Nanobody design against a YolD-like family protein

The target was a YolD-like family protein from Bacillota, or possibly one domain of it: MKEEDRGMKKWAPYKSLIEQGAALNKLRYQKNKIEKPKISNERAEEINSILSFYDNETLAIKYFKDGYLYWIEGKLDKIDPLFKCLEINKHTIAFKDIIEVIKK

The starting nanobody, numbered sequentially along the chain rather than by an antibody scheme, was: EVQLAESGGGLVEPGGSLRLSCAASGRTISGLVLGWGRQAPGKQRELVATILVKGITSYVDSVKGRFTISRDNAKNTVYLQMNSLKPEDTAVYYCNASRLIRRGPGDESWGQGTQVTVSS

Structure prediction before any mutation:
Amino acid sequence: MKEEDRGMKKWAPYKSLIEQGAALNKLRYQKNKIEKPKISNERAEEINSILSFYDNETLAIKYFKDGYLYWIEGKLDKIDPLFKCLEINKHTIAFKDIIEVIKK
Amino acid sequence: EVQLAESGGGLVEPGGSLRLSCAASGRTISGLVLGWGRQAPGKQRELVATILVKGITSYVDSVKGRFTISRDNAKNTVYLQMNSLKPEDTAVYYCNASRLIRRGPGDESWGQGTQVTVSS
């Protein structure tokens, strides 16, 4: 789980301490946050190449948000160098938060 | 290192048009984001338009619909067509070349600038 805790098939007494459970969930969420990963120069060049030459291909993008890493797939709806962000499947991701881009 | 040289600035009346040109040299601009920025008196320089390798453009709201950025790969040149000019467009206009993921100051280049003055 890092999961670690308990598998999806296991159940905890969710309601046993509703207020204490909510506080513990918030603490766990905060405790599990990581720092934004640094990317290598090679990775930055690959991201720059894929995005600068974008021609409507489907991408998988790994990005950092509020202490966590996520993947999202799709075609880009927008690439905005002025505001330094892109849009993919209705999500807006700042360029600074992009960790990896893969062409599908 | 890319060198950028702007031209086409001048004095124009409100409602008029100008076309700025920026010649790039020194290295290929393939893979770079090209753009135009401007610096009005007493203000910080701001990008107003960008164009990607495949022609995707972006504009700030204040110039959208009035300014058009384009590039001519055969001439290694980027252009800014400015229509319906307003006094608030008065600024030094700079050509810009940069990367989407910038790792440091060397990932962005500016030209020397060309003055655009919009005045009655």
């Amino acid at each position: 789980m890092k999961e670690e805790d308990r598998g999806m098939k296991k159940w905890a007494p969710y309601k046993s301490l509703i207020e204490q459970g909510a506080a513990l969930n918030k603490l766990r969420y905060q405790k599990n946050k990581i720092e934004k990963p640094k990317i290598s120069n090679e990775r930055a060049e690959e991201i720059n190449s894929i995005l600068s030459f974008y021609d409507n291909e489907t991408l998988a993008i790994k990005y950092f948000k509020d202490g966590y890493l996520y993947w999202i797939e799709g075609k880009l709806d927008k690439i905005d160098p002025l505001f330094k962000c892109l849009e993919i499947n209705k999500h807006t991701i700042a360029f600074k938060d992009i960790i990896e881009v893969i062409k599908k | 290192e890319v060198q950028l040289a702007e031209s086409g600035g001048g004095l124009v009346e409100p409602g008029g048009s100008l076309r700025l040109s920026c010649a790039a040299s020194g290295r290929t601009i393939s893979g770079l984001v090209l753009g135009w920025g401007r610096q009005a008196p007493g203000k910080q320089r701001e990008l107003v338009a960008t164009i990607l390798v495949k022609g995707i453009t972006s504009y700030v709201d204040s110039v959208k619909g009035r300014f058009t950025i384009s590039r001519d790969n055969a001439k290694n040149t980027v252009y800014l067509q400015m229509n319906s000019l307003k006094p608030e467009d008065t600024a030094v206009y700079y050509c810009n070349a940069s990367r989407l993921i910038r790792r440091g100051p060397g990932d962005e280049s500016w030209g020397q600038g060309t003055q655009v003055t919009v005045s009655s």

Every structure and outcome here was computed, by comparing modelled interfaces, and none was measured.

We began in the binder's CDR3 with R103L, for which the model predicted essentially unaltered binding. Arg103 had hydrogen-bonded to the target's Asn41 and Ile39 backbone, and lain against Ile39 and Ala44. Leucine kept Ala44 and picked up Glu45, so those hydrogen bonds seemed dispensable. The starting design remained the incumbent, our best so far.

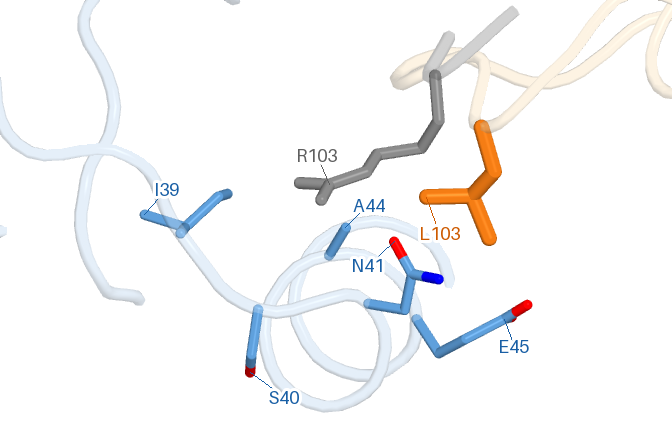
R103L near Ile39, Asn41, Ala44 and Glu45, with the old side chain gray, the new one orange and the target's residues blue. The close-ups each come from a single predicted structure, whose polar contacts are dashed; the discussion ignores those that don't recur across predictions.

Incorporating L52D, in CDR2, was predicted to boost affinity. Leu52 had rested on the target's Ile79, whereas aspartate only grazed Pro81. Around it, though, the binder's Lys54 found the backbone of target Tyr54, its Val60 reached Leu82 and its Leu100 took over Ile79. Perhaps a smaller residue let the neighbours settle in. This became the incumbent.

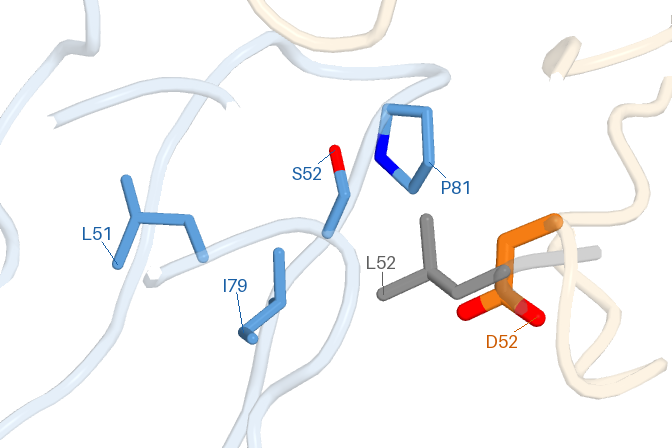
L52D beside the target's Ile79 and Pro81.

In round three, K54F was computed to be highly detrimental to binding. Phenylalanine could not supply the hydrogen bond that the binder's lysine had made to the target's Tyr54 backbone. The model could not place this variant reliably, so that explanation remained a guess, and we kept lysine.

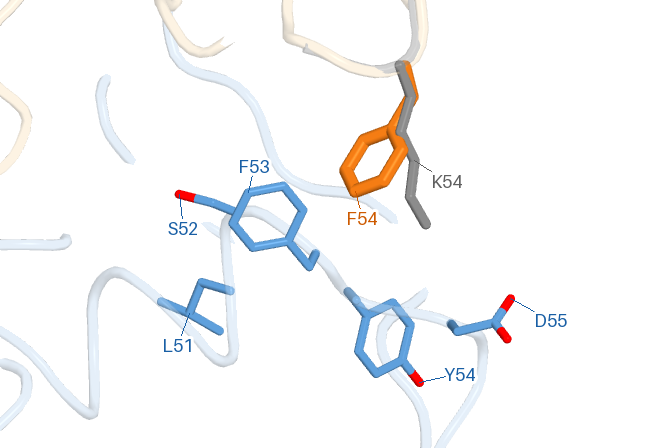
K54F, laid onto the earlier design's pose, near the target's Phe53, Tyr54 and Asp55.

Predicted binding by the I101K variant trailed that of the incumbent by a long way. In CDR3, Ile101 had nestled against the target's Asn48 and Phe95. Lysine preserved the backbone hydrogen bond to Asn48 and formed a salt bridge with Glu45, but gave up that packing. The charge pair was apparently a poor exchange for a hydrophobic fit.

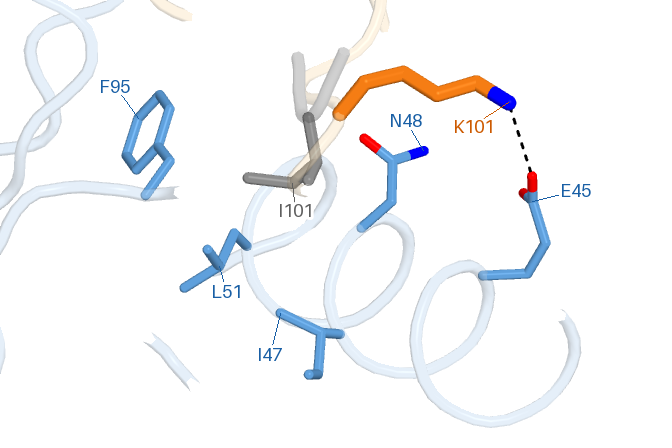
I101K among the target's Glu45, Asn48 and Phe95.

After L100V, one position earlier, the expected affinity was lower. Leu100 had spanned a hydrophobic patch formed by the target's Leu51, Ile79, Pro81 and Phe95. Valine held on to Leu51 and Phe95 and touched Ser52, but lost Ile79 and Pro81. Being a carbon shorter, it probably could not bridge the whole patch, and leucine stayed.

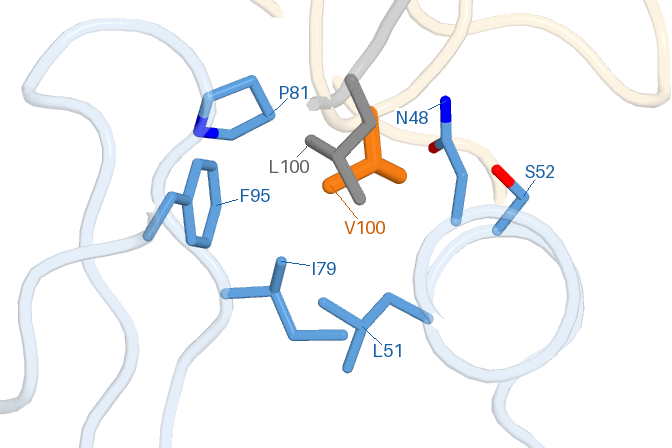
L100V with the target's Leu51, Ile79, Pro81 and Phe95.

Round six paired V53Y with S58R in CDR2, and the model returned severely impaired binding. Val53 had only brushed the target's Ser52, while tyrosine pressed against Ser52 and Phe53. Arg58 gave up serine's hydrogen bond to Asp80 and lay along the target's Lys78, Asp80 and Leu82, bringing its positive charge near the lysine's. Crowding or repulsion could have been responsible, but this round alone could not separate the swaps. We kept neither.

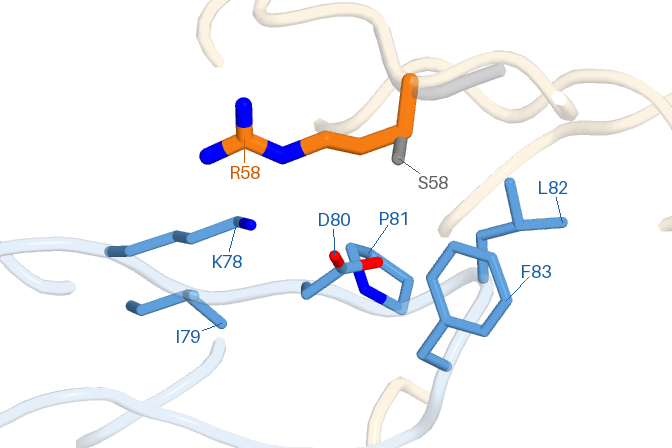
S58R near the target's Lys78, Asp80 and Leu82.

Introducing S58N on its own was expected to raise affinity. Asparagine traded serine's hydrogen bond to the target's Asp80 for one to Lys78, while resting against both Asp80 and Leu82. Its extra reach plausibly let it cover more of this stretch of the target. The new incumbent carried L52D and S58N.

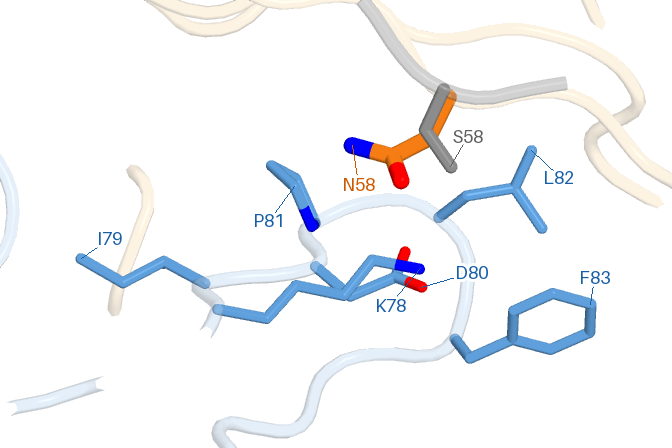
S58N beside the target's Lys78, Asp80 and Leu82.

As far as predicted binding went, N58R was neutral. Arginine lost the hydrogen bond to the target's Lys78 and put like charges close together, but it lay against Lys78, Asp80 and Leu82, which may have compensated. Asparagine stayed. This variant differed from the one in round six only at binder position 53, so we could now trace that large loss to V53Y.

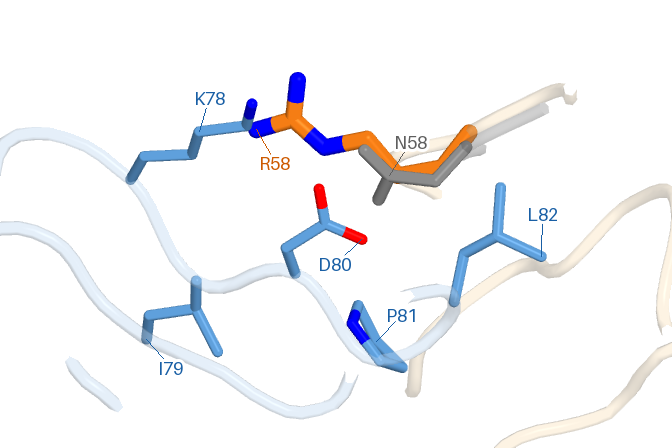
N58R alongside the target's Lys78, Asp80 and Leu82.

With K54P and L100K together, modelled binding fell far behind the incumbent's, and no trustworthy pose emerged. Proline removed the side chain that had bonded to the target's Tyr54 backbone, and lysine put a charge on the residue that had filled the patch around Leu51 and Phe95. Either could have done the damage, and both were dropped.

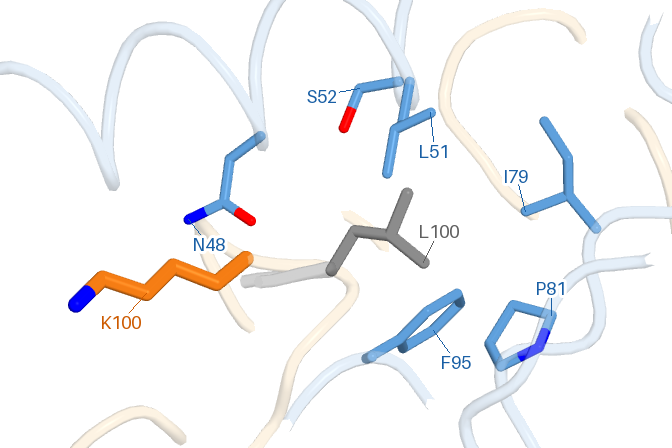
L100K with the target's Leu51, Ile79, Pro81 and Phe95.

After R103E, the computed affinity was lower. In this incumbent, Arg103 lay against the target's Ile39 and Ala44 and hydrogen-bonded to the backbone of Phe95 and Ile98. Glutamate made no lasting contact at all. Since leucine had been tolerated earlier, the likely trouble was an acidic group that would not settle on this partly nonpolar surface, more than the missing positive charge.

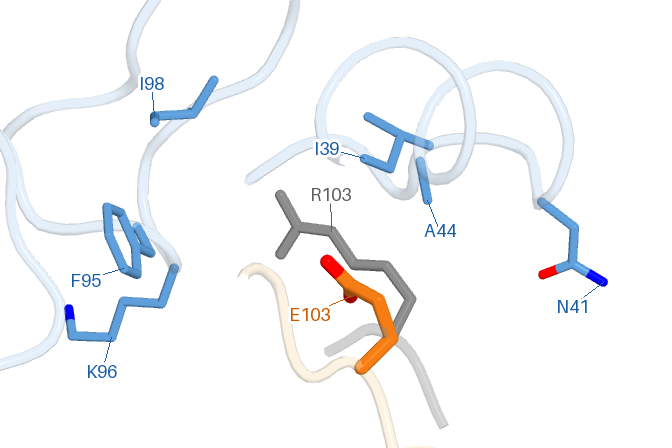
R103E near the target's Ile39, Ala44, Phe95 and Ile98.

For D52Y, the model predicted greatly weakened binding. Where aspartate had hardly met the target, tyrosine contacted its Tyr54, Leu76 and Ile79 and hydrogen-bonded to the Ile79 backbone. But the whole pose shifted. The binder's Val33 left Pro81, its Thr50 left Leu82 and its Lys54 lost the backbone hydrogen bond. The ring seemed to make room for itself at its neighbours' expense, so Asp52 remained.

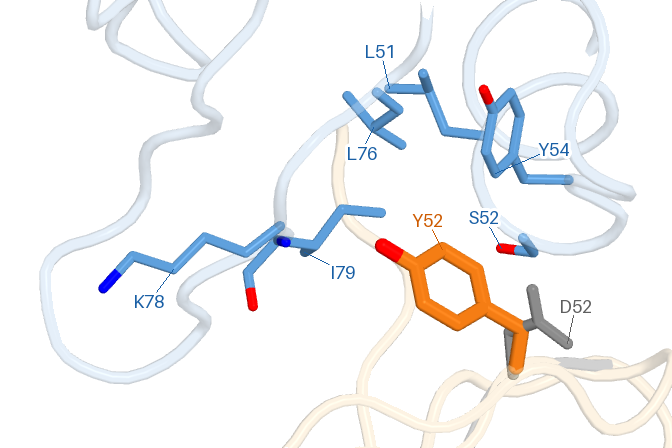
D52Y near the target's Tyr54, Leu76 and Ile79, with the old binder laid onto the new pose.

Incorporating R99E, in CDR3, was predicted to reduce affinity. Arg99 had formed a salt bridge with the target's Glu45 and leaned on Asn48. Glutamate lost the bridge and only skimmed Asn48, and the binder's Arg103 came away from Ala44. Placing one carboxylate near another probably worked against this part of the loop, and we set the swap aside.

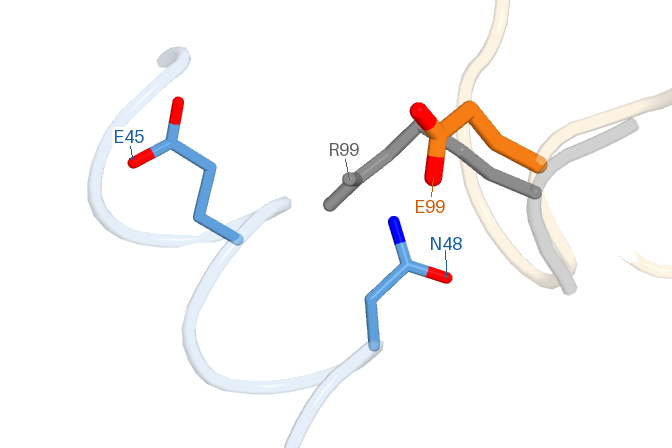
R99E near the target's Glu45 and Asn48.

In round thirteen, I101P came out as strongly detrimental to modelled binding. Proline still touched the target's Ile47, Asn48 and Phe95, but lost Leu51 and the backbone hydrogen bond to Asn48, while the binder's Leu100 slipped off Ile79. Proline lacks a backbone NH and constrains the chain, which may have distorted the loop. A new salt bridge from binder Glu108 to target Lys84 did not rescue the variant.

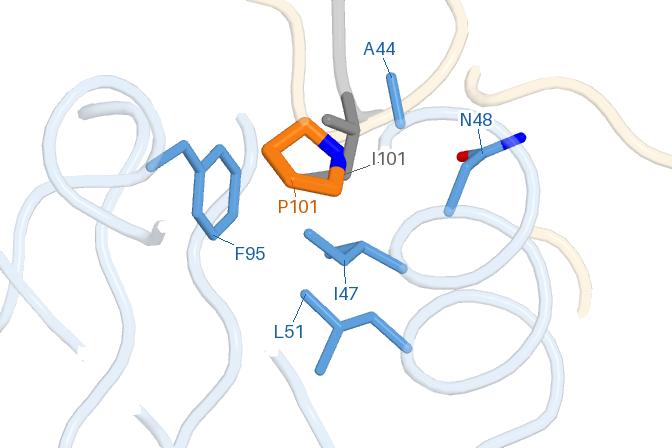
I101P among the target's Ile47, Asn48, Leu51 and Phe95.

Expected binding by the V53G variant was far below the incumbent's. The binder's Val53 had been resting on the target's Phe53, and glycine made no persistent contact. Removing the side chain may also have loosened CDR2. With both tyrosine and glycine faring so badly, this position appeared to need a side chain of modest size, and valine stayed.

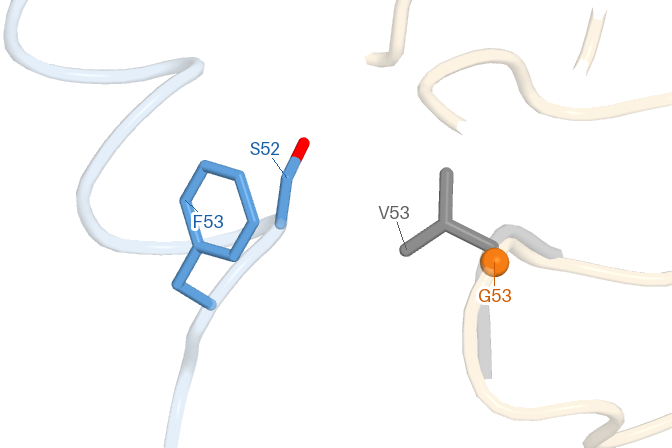
V53G beside the target's Ser52 and Phe53.

After E108I, in CDR3, the predicted affinity was much lower. Neither the glutamate nor the isoleucine held a stable contact with the target, so the contacts did not explain this result. An effect on the loop's shape was possible, but that was speculation. We retained Glu108.

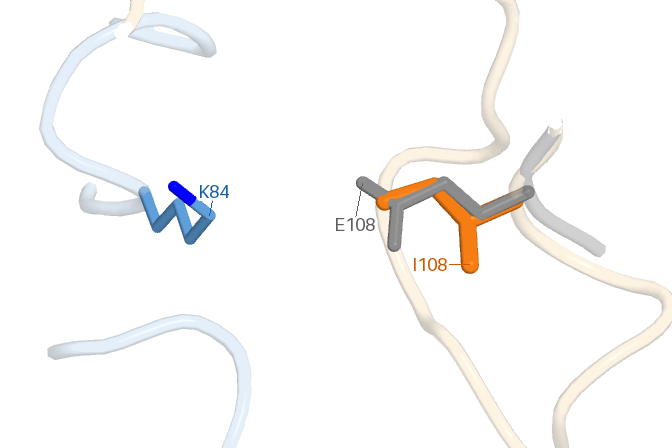
E108I with the target's Lys84.

The model's verdict on Y59L was essentially unchanged binding. Tyrosine and leucine alike made only glancing contact with the target's Leu82, which suggested that this CDR2 position sat at the margin of the interface. The incumbent stood.

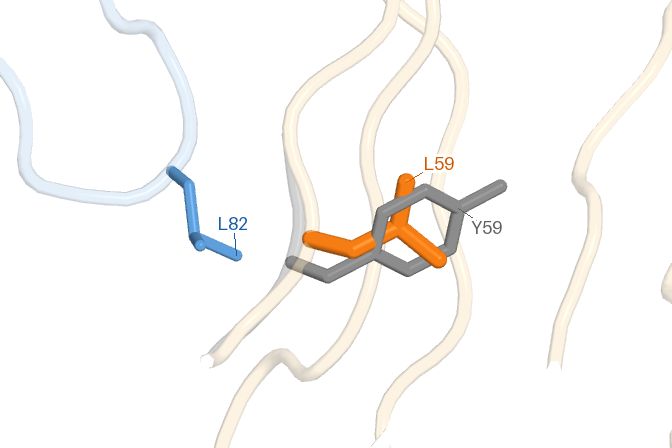
Y59L near the target's Leu82.

Combining R102I and R103Y in CDR3 was predicted to increase affinity. Arg102 had sat near the target's positively charged Lys84, and isoleucine removed that pairing while scarcely touching the lysine. Tyr103 kept arginine's contacts with Ile39 and Ala44, without its hydrogen bonds to the target's backbone. The binder's Leu100 and Ile101 also gave up some contact with the helix around Asn48. Relief of repulsion and a ring suited to a nonpolar surface were both plausible reasons, but neither swap was tested alone. Both went into the incumbent.

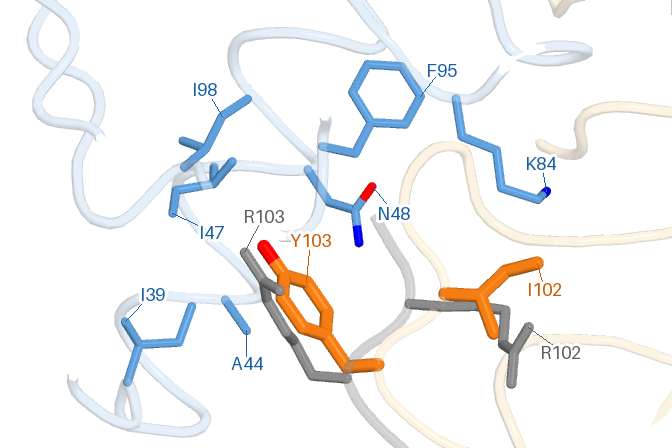
R102I and R103Y with the target's Ile39, Ala44 and Lys84.

Taken together, L100S and Y103W were highly detrimental to predicted binding, and left the model without a dependable pose. Serine was small and polar where leucine had covered the target's hydrophobic patch, and tryptophan added bulk where tyrosine had met Ile39 and Ala44. The earlier valine result cast suspicion on serine, but we could not clear tryptophan, and neither was kept.

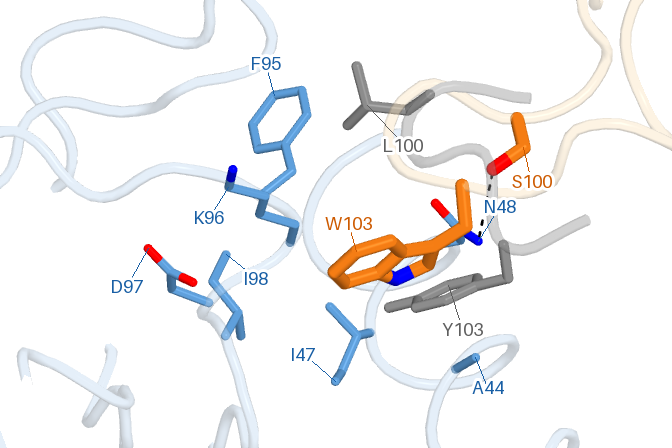
L100S and Y103W near the target's Ala44, Asn48 and Phe95.

Computed binding by the R99V variant resembled that of the incumbent. Valine lost the salt bridge to the target's Glu45 but still leaned on Asn48. The bridge therefore looked optional, and the earlier loss with glutamate more likely reflected repulsion or poorer contact with Asn48. We kept arginine.

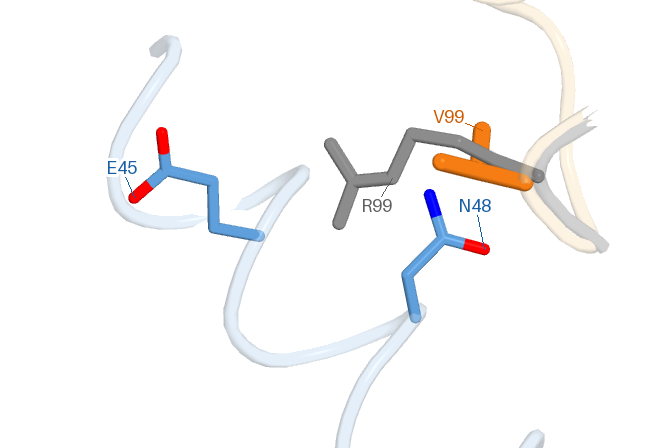
R99V beside the target's Glu45 and Asn48.

The best design overall was thus the one from round seventeen, carrying L52D, S58N, R102I and R103Y. It had a confidently modelled interface and was predicted to bind far better than the starting nanobody.

Its sequence was: EVQLAESGGGLVEPGGSLRLSCAASGRTISGLVLGWGRQAPGKQRELVATIDVKGITNYVDSVKGRFTISRDNAKNTVYLQMNSLKPEDTAVYYCNASRLIIYGPGDESWGQGTQVTVSS

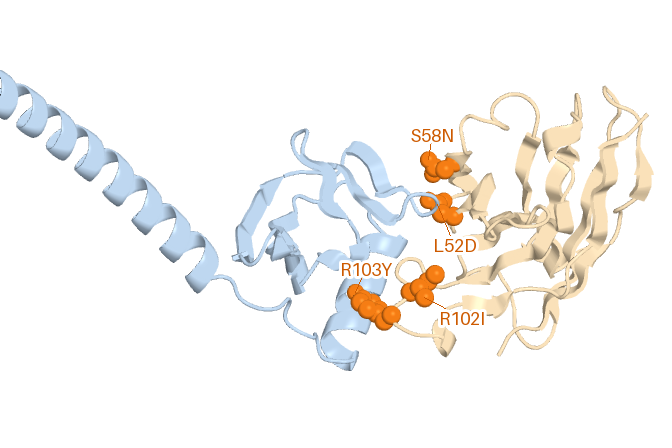
The final complex, with the target pale blue, the binder pale orange and the side chains that differ from the start as orange spheres.

So what did this target want from a binder? The predictions favored a hydrophobic centre in CDR3, with Leu100 spanning the target's Leu51, Ile79, Pro81 and Phe95, and Ile101 lying against Phe95 with its backbone bonded to Asn48. Beside these, they favored Ile102 and Tyr103 as a pair, with no positive charge facing the target's Lys84 and a ring on Ile39 and Ala44. Binder position 99 accepted arginine or valine, both of which touched Asn48.

On the CDR2 side, the predictions favored a small residue such as aspartate at binder position 52, valine at 53, and Lys54 reaching the target's Tyr54 backbone. At 58, asparagine did better than serine and arginine did about as well as asparagine. The binder's Val33, Thr50 and Val60 completed the cover over the target's Pro81 and Leu82.

The swaps to avoid, by these predictions, were a shorter side chain at binder position 100, lysine or proline at 101, glutamate at 99 or 103, aromatic rings at 52 through 54, and glycine at 53. Glu108 was also best left alone, for reasons the contacts did not reveal. Across the rounds, the predictions favored preserving the hydrophobic fit and the overall pose over gaining an extra salt bridge or a larger side chain.